# Reading a Minibinder Interface on a GrpB Family Protein, Swap by Swap

The binder covers a groove-like patch built mostly from two stretches of helix on the target, a bacterial GrpB family protein (the sequence may be one domain of it). One stretch runs from Y131 to G152, the other from S158 to Q180, and the loop residues L153, A154 and D155 lie between them. Much of the patch is greasy: A141, L145, L149, P165, L169, I170 and L172 all offer nonpolar surface. Polar and charged groups sit among them, notably R148, D161 and Q176.

Target sequence: MTETVTIIPHQMRWADEFEAIAERLRAALGSLALRIDHIGSTSVPGLAAKDVIDVQITVEELDENVPQSLSDAGFVLKPFNRDHLPPGFDDVGEQWRKFFFREQEGERRAHIHVRRVGAANQRYALLFRDYLRAYPASAAAYGELKRRLAAGLADPDSYPDVKDPAVDLIYLAAEQWAEQTGWQPGA

The binder is a 65-residue minibinder, and two of its helices do most of the work. Helix 3 supplies I25, V28, L29, L32 and Q35, which face the target's second stretch. Helix 4 supplies residues from K46 to N64, which lie mainly along the first. Between the helices, F39 reaches L149, G152 and L153.

Starting binder: NIFKSFFDDDDEDDFEEIMKADPPIGYVLLQLMKQSDKFSEKDKEKIKEAIQTAIQLAKILLKNQ

Co-folded model of the target and the binder:
């Protein structure tokens, strides 16, 4: 069976699964983790998504202590060290740098992003989530769009290429919303 | 518009209104439409449905403004 992109309805268990992952991450990182957030589509009630928990760990600096501590705890470092650049952003400095980890062996599938406090990509993830939480109809429509994009693909490996513009639609609206409402990433 | 063969007049009108109202959102929607080459030839109706859904999402996003 080819491992295709499967978009499933929102699962109530995703919040609890995130909390279990976050507990292990806090144990591994201690004070290095300034905050740990449930992000991505599984963090938005009513939003259909791939069955993968996306997590953001916010750190003061992207230095080697962080990936060393996560690796020592059995999390698996992957070579993906930069995020997609949304329209209108320049790739300047460390604004889009990250560490990317997968779950401990045998554990719940997770995508774990480590981003610097105050960086554009750290803000991006929180704003995307908070916007869709505030607009359930937009979240539902985005979920349906993802399902239709995945179902129509000739090559499943193309899913990121077709999904990125869809994410960019949401993010452009979210930035306008942040400007209008005074939204801040919190903590 | 290179995608006119895939859309009815209502979809084309909606896209043009989005482009006038918010060119950045319209441009991103156009970039999504340009990805249509990545879809299966045998599933052209699904491609049309996905793009129509993207247009409706953009309209919802603009109303949230």
């Amino acid at each position: 069976m080819t491992e295709t992109v499967t978009i499933i309805p929102h699962q109530m268990r995703w919040a609890d699964e995130f909390e279990a992952i976050a507990e292990r991450l806090r144990a591994a990182l201690g004070s290095l983790a300034l905050r740990i957030d449930h992000i991505g589509s599984t963090s938005v009630p009513g939003l259909a998504a791939k069955d993968v928990i996306d997590v953001q760990i916010t750190v003061e600096e992207l230095d080697e202590n962080v990936p060393q501590s996560l690796s020592d705890a059995g999390f698996v470092l992957k070579p993906f060290n930069r995020d997609h650049l949304p329209p209108g952003f320049d790739d300047v400095g460390e604004q889009w740098r990250k560490f990317f980890f997968r779950e401990q062996e045998g554990e719940r599938r997770a995508h774990i992003h480590v981003r610097r406090v105050g960086a554009a990509n750290q803000r991006y993830a929180l704003l995307f989530r908070d916007y869709l939480r505030a607009y359930p109809a937009s979240a539902a429509a985005y979920g349906e769009l993802k399902r239709r994009l995945a179902a129509g693909l000739a090559d499943p490996d193309s899913y990121p290429d077709v999904k990125d513009p869809a994410v960019d639609l949401i993010y452009l609206a979210a930035e306008q919303w942040a400007e209008q409402t005074g939204w801040q990433p919190g903590a | 518009n290179i995608f006119k063969s895939f859309f009815d007049d209502d979809d084309e009108d909606d896209f043009e209104e989005i482009m006038k109202a918010d060119p950045p959102i319209g441009y991103v929607l156009l970039q999504l439409m340009k990805q249509s080459d990545k879809f299966s030839e045998k599933d052209k109706e699904k491609i049309k449905e996905a793009i129509q859904t993207a247009i409706q999402l953009a309209k919802i996003l603009l109303k949230n403004q």

Every structure and every verdict below is a model's computed opinion of the interface; nothing here was measured at the bench. Each candidate carries one swap and is compared with the incumbent, the best design so far. At the outset, that is the starting binder.

## 1. L to K at position 32

This candidate swaps L for K at position 32 of the binder, in helix 3. The swap is predicted to be very harmful, so the incumbent stays. L32 rests against the target's L149 and P165, both nonpolar. With K32 the model no longer settles on a trustworthy pose, so no new contacts can be read. A likely reason is that a charged side chain is costly to bury against greasy neighbors.

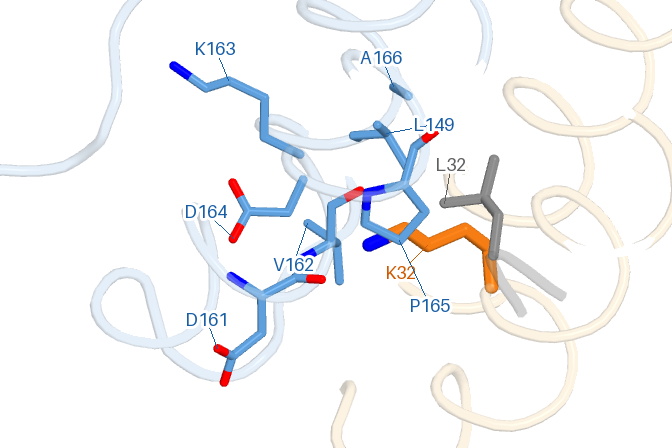
Binder position 32 with L (gray) and K (orange), near L149, V162 and P165 of the target (blue). Throughout, dashed lines are the polar contacts of just the one model drawn; some don't hold up in repeat predictions, and the text doesn't count them.

## 2. I to W at position 25

Here I becomes W at position 25, near the start of the binder's helix 3. Predicted binding is greatly reduced, and the incumbent is kept. I25 nestles against the target's L169 and L172. W25 is just as willing to leave water, but much larger, and the model cannot place it reliably. Bulk is the probable problem: the space beside those two leucines may not admit a double ring.

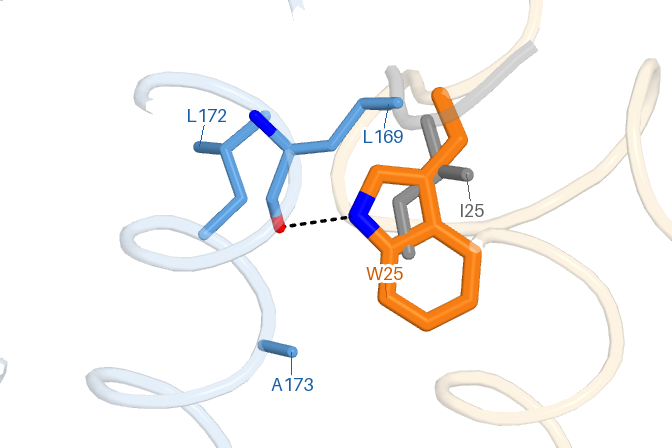
The I to W swap at binder position 25, beside L169, L172 and A173 of the target.

## 3. Q to K at position 35

The next candidate replaces Q with K at position 35, toward the end of the binder's helix 3. Predicted binding is improved, and this design becomes the incumbent. Q35 touches the target's V162; K35 instead lies against D161 and P165. The positive charge of lysine probably suits the neighborhood of the acidic D161, although no salt bridge is seen between them.

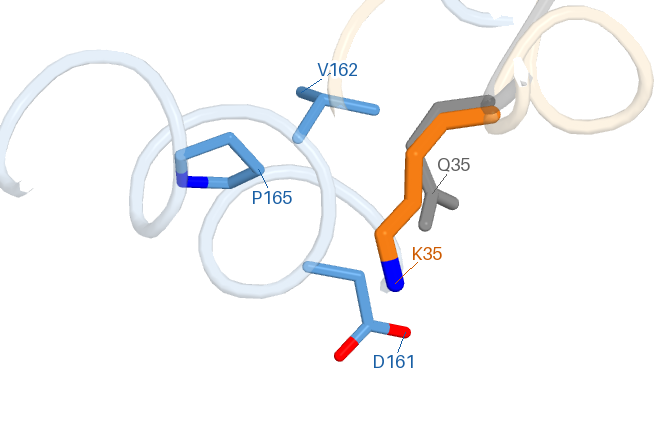
The Q to K swap at binder position 35, with D161, V162 and P165 of the target.

## 4. D to M at position 43

At position 43, early in the binder's helix 4, D gives way to M. The swap is expected to reduce affinity by a wide margin, so it is dropped. D43 makes only marginal contact with the target's A151, while M43 packs against G152. That gain comes with a loss elsewhere, as the binder's T53 no longer packs against R148. The contacts suggest that added greasy surface is not what this spot needs, but they don't account for so large a drop.

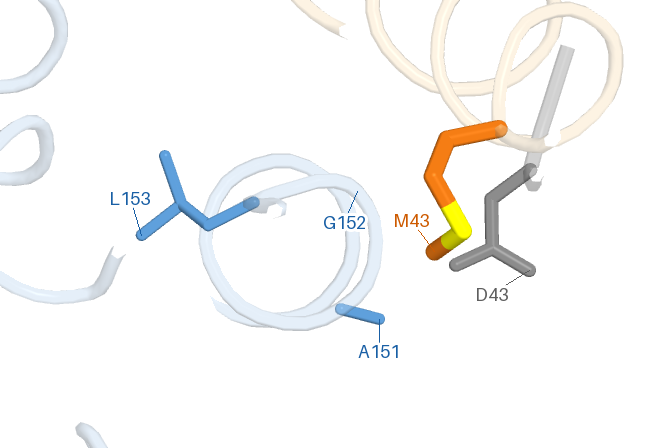
The D to M swap at binder position 43, near A151, G152 and L153 of the target.

## 5. L to M at position 29

This swap puts M in place of L at position 29, in the middle of the binder's helix 3. It is predicted to be strongly harmful, and the incumbent remains. L29 packs against the target's L169; M29 yields no dependable pose. Both side chains are nonpolar and similar in size, so the contacts offer no clear explanation. What can be said is that the model is sensitive to shape here.

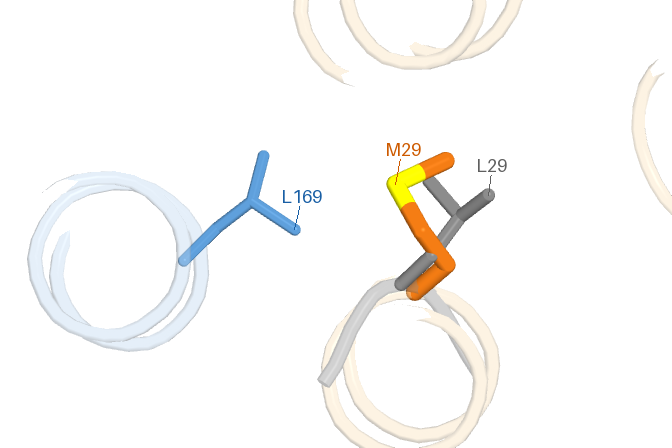
The L to M swap at binder position 29, facing L169 of the target.

## 6. D to E at position 43

Position 43 returns, this time with D replaced by E. The swap is predicted to be helpful, and the design carrying it is the new incumbent. Where D43 hardly met the target, the side chain of E43 hydrogen-bonds to the backbone of A154 and also packs against that residue. The surroundings shift too: L32 and F39 gain contact with V162, while L32 gives up L149 and K38 loses its backbone pairing with A154. Glutamate keeps the acid but is one carbon longer, which may be what lets it reach the loop.

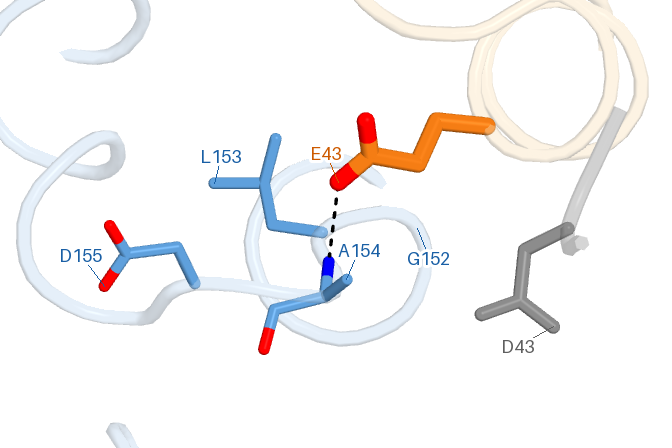
The D to E swap at binder position 43, with G152, L153, A154 and D155 of the target.

## 7. V to L at position 28

V is exchanged for L at position 28, in the binder's helix 3. Despite the modest change, predicted binding falls steeply, and the incumbent holds. V28 sits against the target's P165, D168 and L169. L28 keeps the last two, adds P87 and L172, and lets go of P165. Nearby, the binder's I25 trades L172 for L169, and L29 loses L169. The larger side chain seems to crowd its neighbors, a reminder that more contacts at one position need not mean a better interface.

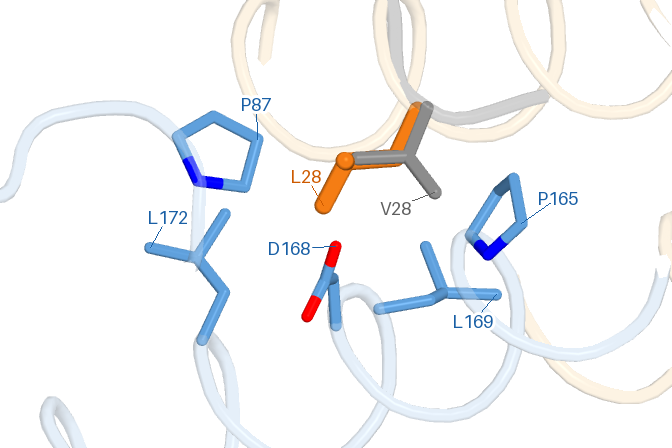
The V to L swap at binder position 28, among P87, P165, D168, L169 and L172 of the target.

## 8. I to E at position 60

This candidate changes I to E at position 60, late in the binder's helix 4. Affinity is expected to drop severely, so the swap is not kept. I60 packs against the target's S138, and E60 touches both A137 and S138. Contact is therefore not lost, but its character changes: a charged group now probably sits where a nonpolar one was better suited.

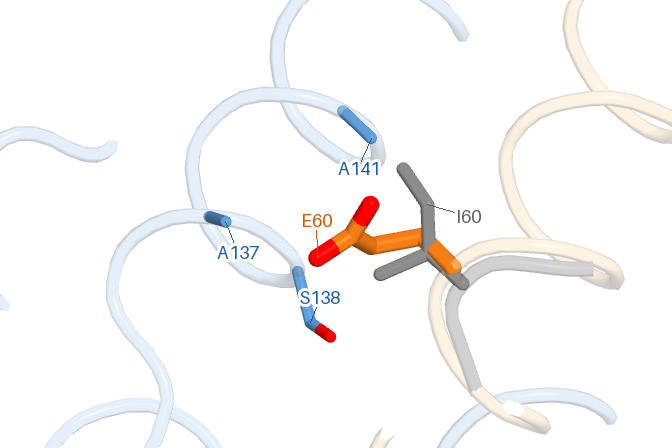
The I to E swap at binder position 60, close to A137, S138 and A141 of the target.

## 9. K to R at position 46

K becomes R at position 46, on the binder's helix 4. Predicted binding is essentially unchanged, and the incumbent stays in place. K46 packs against the target's G152. R46 does the same and adds a side-chain hydrogen bond to the backbone of G152. Both residues are long and positively charged, which may be why the exchange matters so little; the extra bond brings no visible benefit.

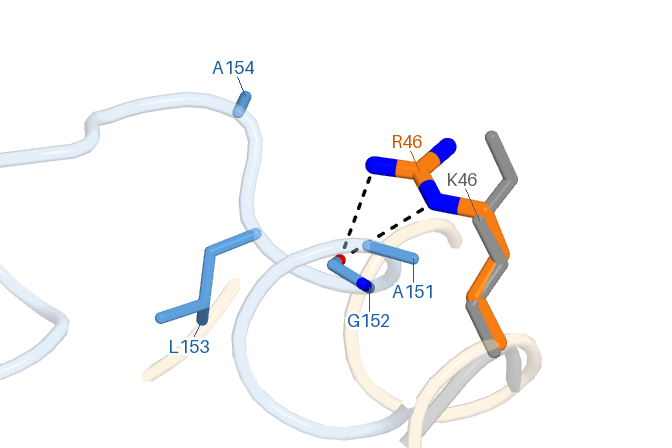
The K to R swap at binder position 46, near A151, G152, L153 and A154 of the target.

## 10. I to L at position 47

At position 47, also on the binder's helix 4, I is swapped for L. The change is expected to enhance affinity, and the incumbent now carries L47. I47 reaches only the target's G152, whereas L47 touches L149, G152 and L153. The binder's E43 also gains contact with L153. The same nonpolar bulk in a different shape apparently meets this greasy corner more fully.

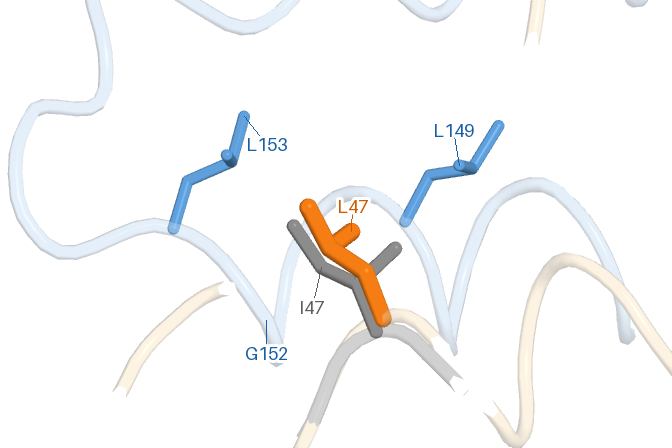
The I to L swap at binder position 47, with L149, G152 and L153 of the target.

## 11. D to Y at position 22

Y replaces D at position 22, in the loop before the binder's helix 3. The model predicts a heavy loss of binding, and the incumbent is retained. D22 hydrogen-bonds to the target's Q176; Y22 packs against the same residue without that bond. A small acid probably suits the polar Q176 better than a bulky aromatic ring.

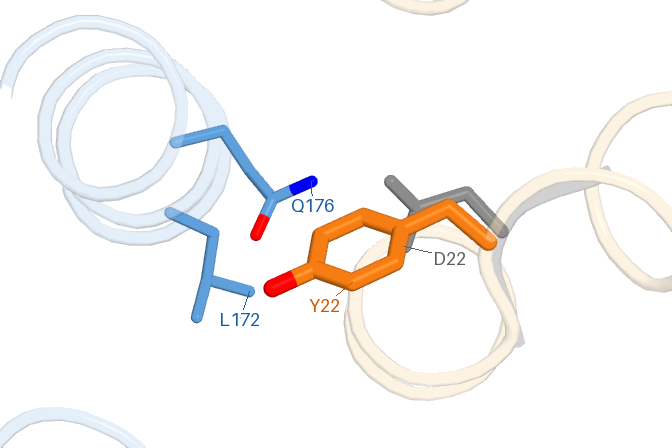
The D to Y swap at binder position 22, beside L172 and Q176 of the target.

## 12. E to Y at position 16

The swap here is E to Y at position 16, in the binder's helix 2. It is predicted to be harmless but no gain, so the incumbent stands. Neither E16 nor Y16 makes lasting contact with the target, which fits the flat result. One difference appears at a distance: K35 loses its hydrogen bond to the backbone of D161, with no evident cost.

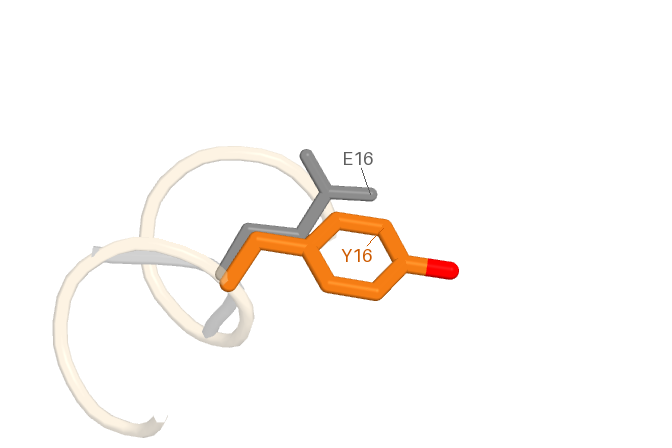
The E to Y swap at binder position 16, where no target residue is close enough to be drawn.

## 13. E to P at position 49

P takes the place of E at position 49, on the binder's helix 4. Predicted binding stays about level, and the incumbent is not replaced. E49 packs against the target's R148 and forms a salt bridge with it. P49 has no charge to offer, yet it still packs there, and its backbone hydrogen-bonds to R148. This new bond may offset the lost salt bridge.

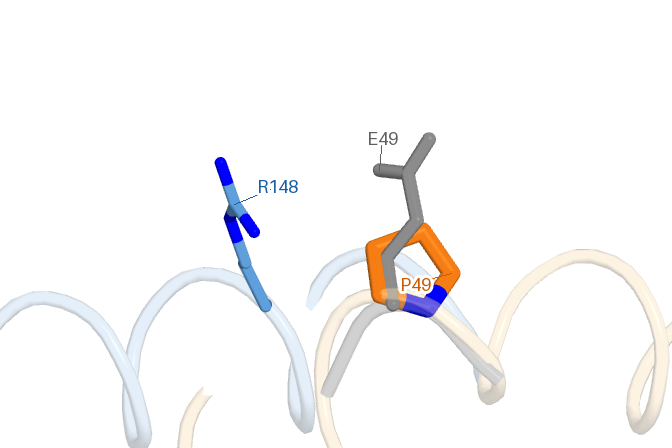
The E to P swap at binder position 49, facing R148 of the target.

## 14. L to H at position 61

L is swapped for H at position 61, near the end of the binder's helix 4. The prediction is strongly unfavorable, and the incumbent remains. L61 fills a pocket lined by the target's Y131, L169, I170 and A173. With H61 no reliable pose emerges. The polar ring of histidine is probably a poor replacement for leucine in such nonpolar company.

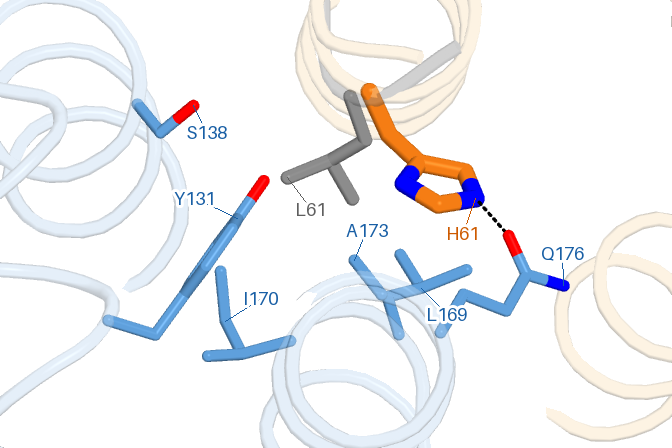
The L to H swap at binder position 61, among Y131, L169, I170 and A173 of the target.

## 15. K to R at position 46, with L47 present

The swap from candidate 9, K to R at position 46, is tried again, now beside L47. Once more there is no real change in predicted binding, and K46 is kept. R46 again packs against the target's G152 and hydrogen-bonds to its backbone. The likeness of the two long, positive side chains remains the simplest reading in either setting.

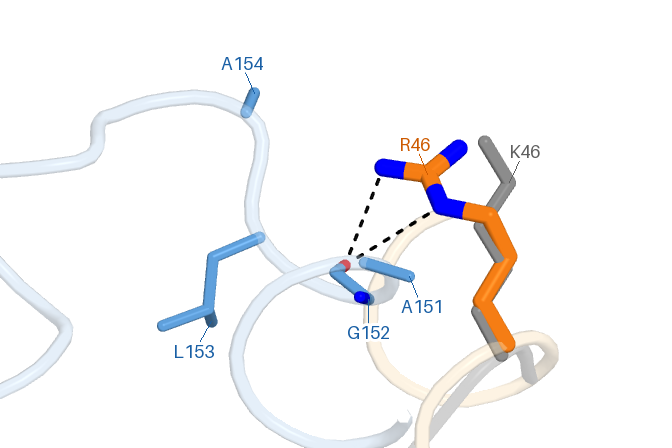
The K to R swap at binder position 46 in the design carrying L47, near G152, L153 and A154 of the target.

## 16. I to E at position 60, with L47 present

The swap from candidate 8, I to E at position 60, also meets the design with L47. Predicted binding is reduced, though less drastically than before, and the incumbent is unchanged. I60 packs against the target's S138, while E60 only grazes A137 and S138. As before, a charge seems a poor substitute for a nonpolar side chain here.

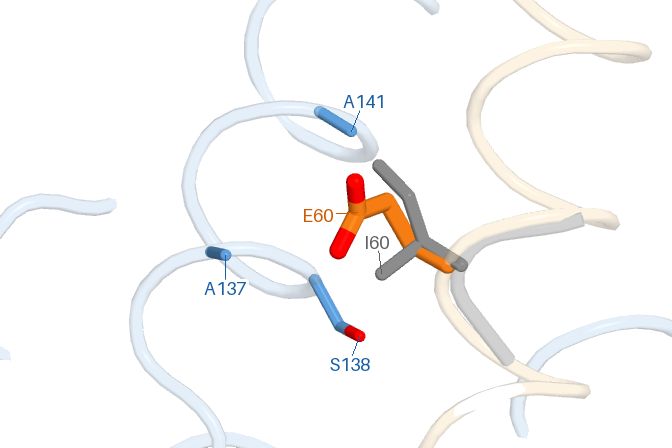
The I to E swap at binder position 60 in the design carrying L47, with A137, S138 and A141 of the target.

## The best design

The overall best is the incumbent after the last candidate: the starting binder with K35, E43 and L47. Its predicted binding is far better than the starting design's, and the model is confident of its interface.

Final binder: NIFKSFFDDDDEDDFEEIMKADPPIGYVLLQLMKKSDKFSEKEKEKLKEAIQTAIQLAKILLKNQ

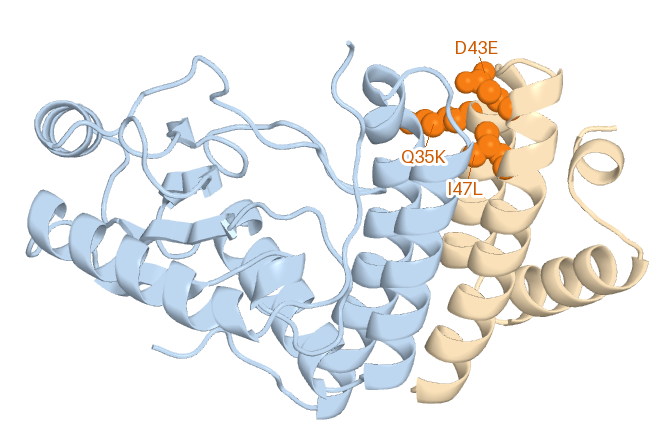
The whole complex, with the target in pale blue, the binder in pale orange, and K35, E43 and L47 as orange spheres.

## What this target wants from a binder

The predictions favor a nonpolar core of well-fitted side chains. On helix 3, I25, V28, L29 and L32 face the region around P165, L169 and L172. Extra bulk at 25 or 28, a charge at 32, and even the mild change to M at 29 are all predicted to be costly. On helix 4, L61 should stay greasy within its pocket, I60 should not become an acid, and L is favored over I at 47, next to L149 and L153.

Around that core, polar groups count where they meet a suitable partner. The predictions favor K at 35, near D161, and E at 43, where it reaches the backbone of A154; M at 43 fares badly. At 22, D is preferred to Y beside Q176. Some positions are forgiving: K and R serve equally at 46, E and P come out level at 49 against R148, and position 16 lies away from the interface. N64, which hydrogen-bonds to Y131 and S138, looks useful from its contacts, but no swap tests it.

The broad advice is to match size and polarity to each spot rather than to collect contacts, since V28L and I60E each reached additional target residues and were still predicted to bind worse.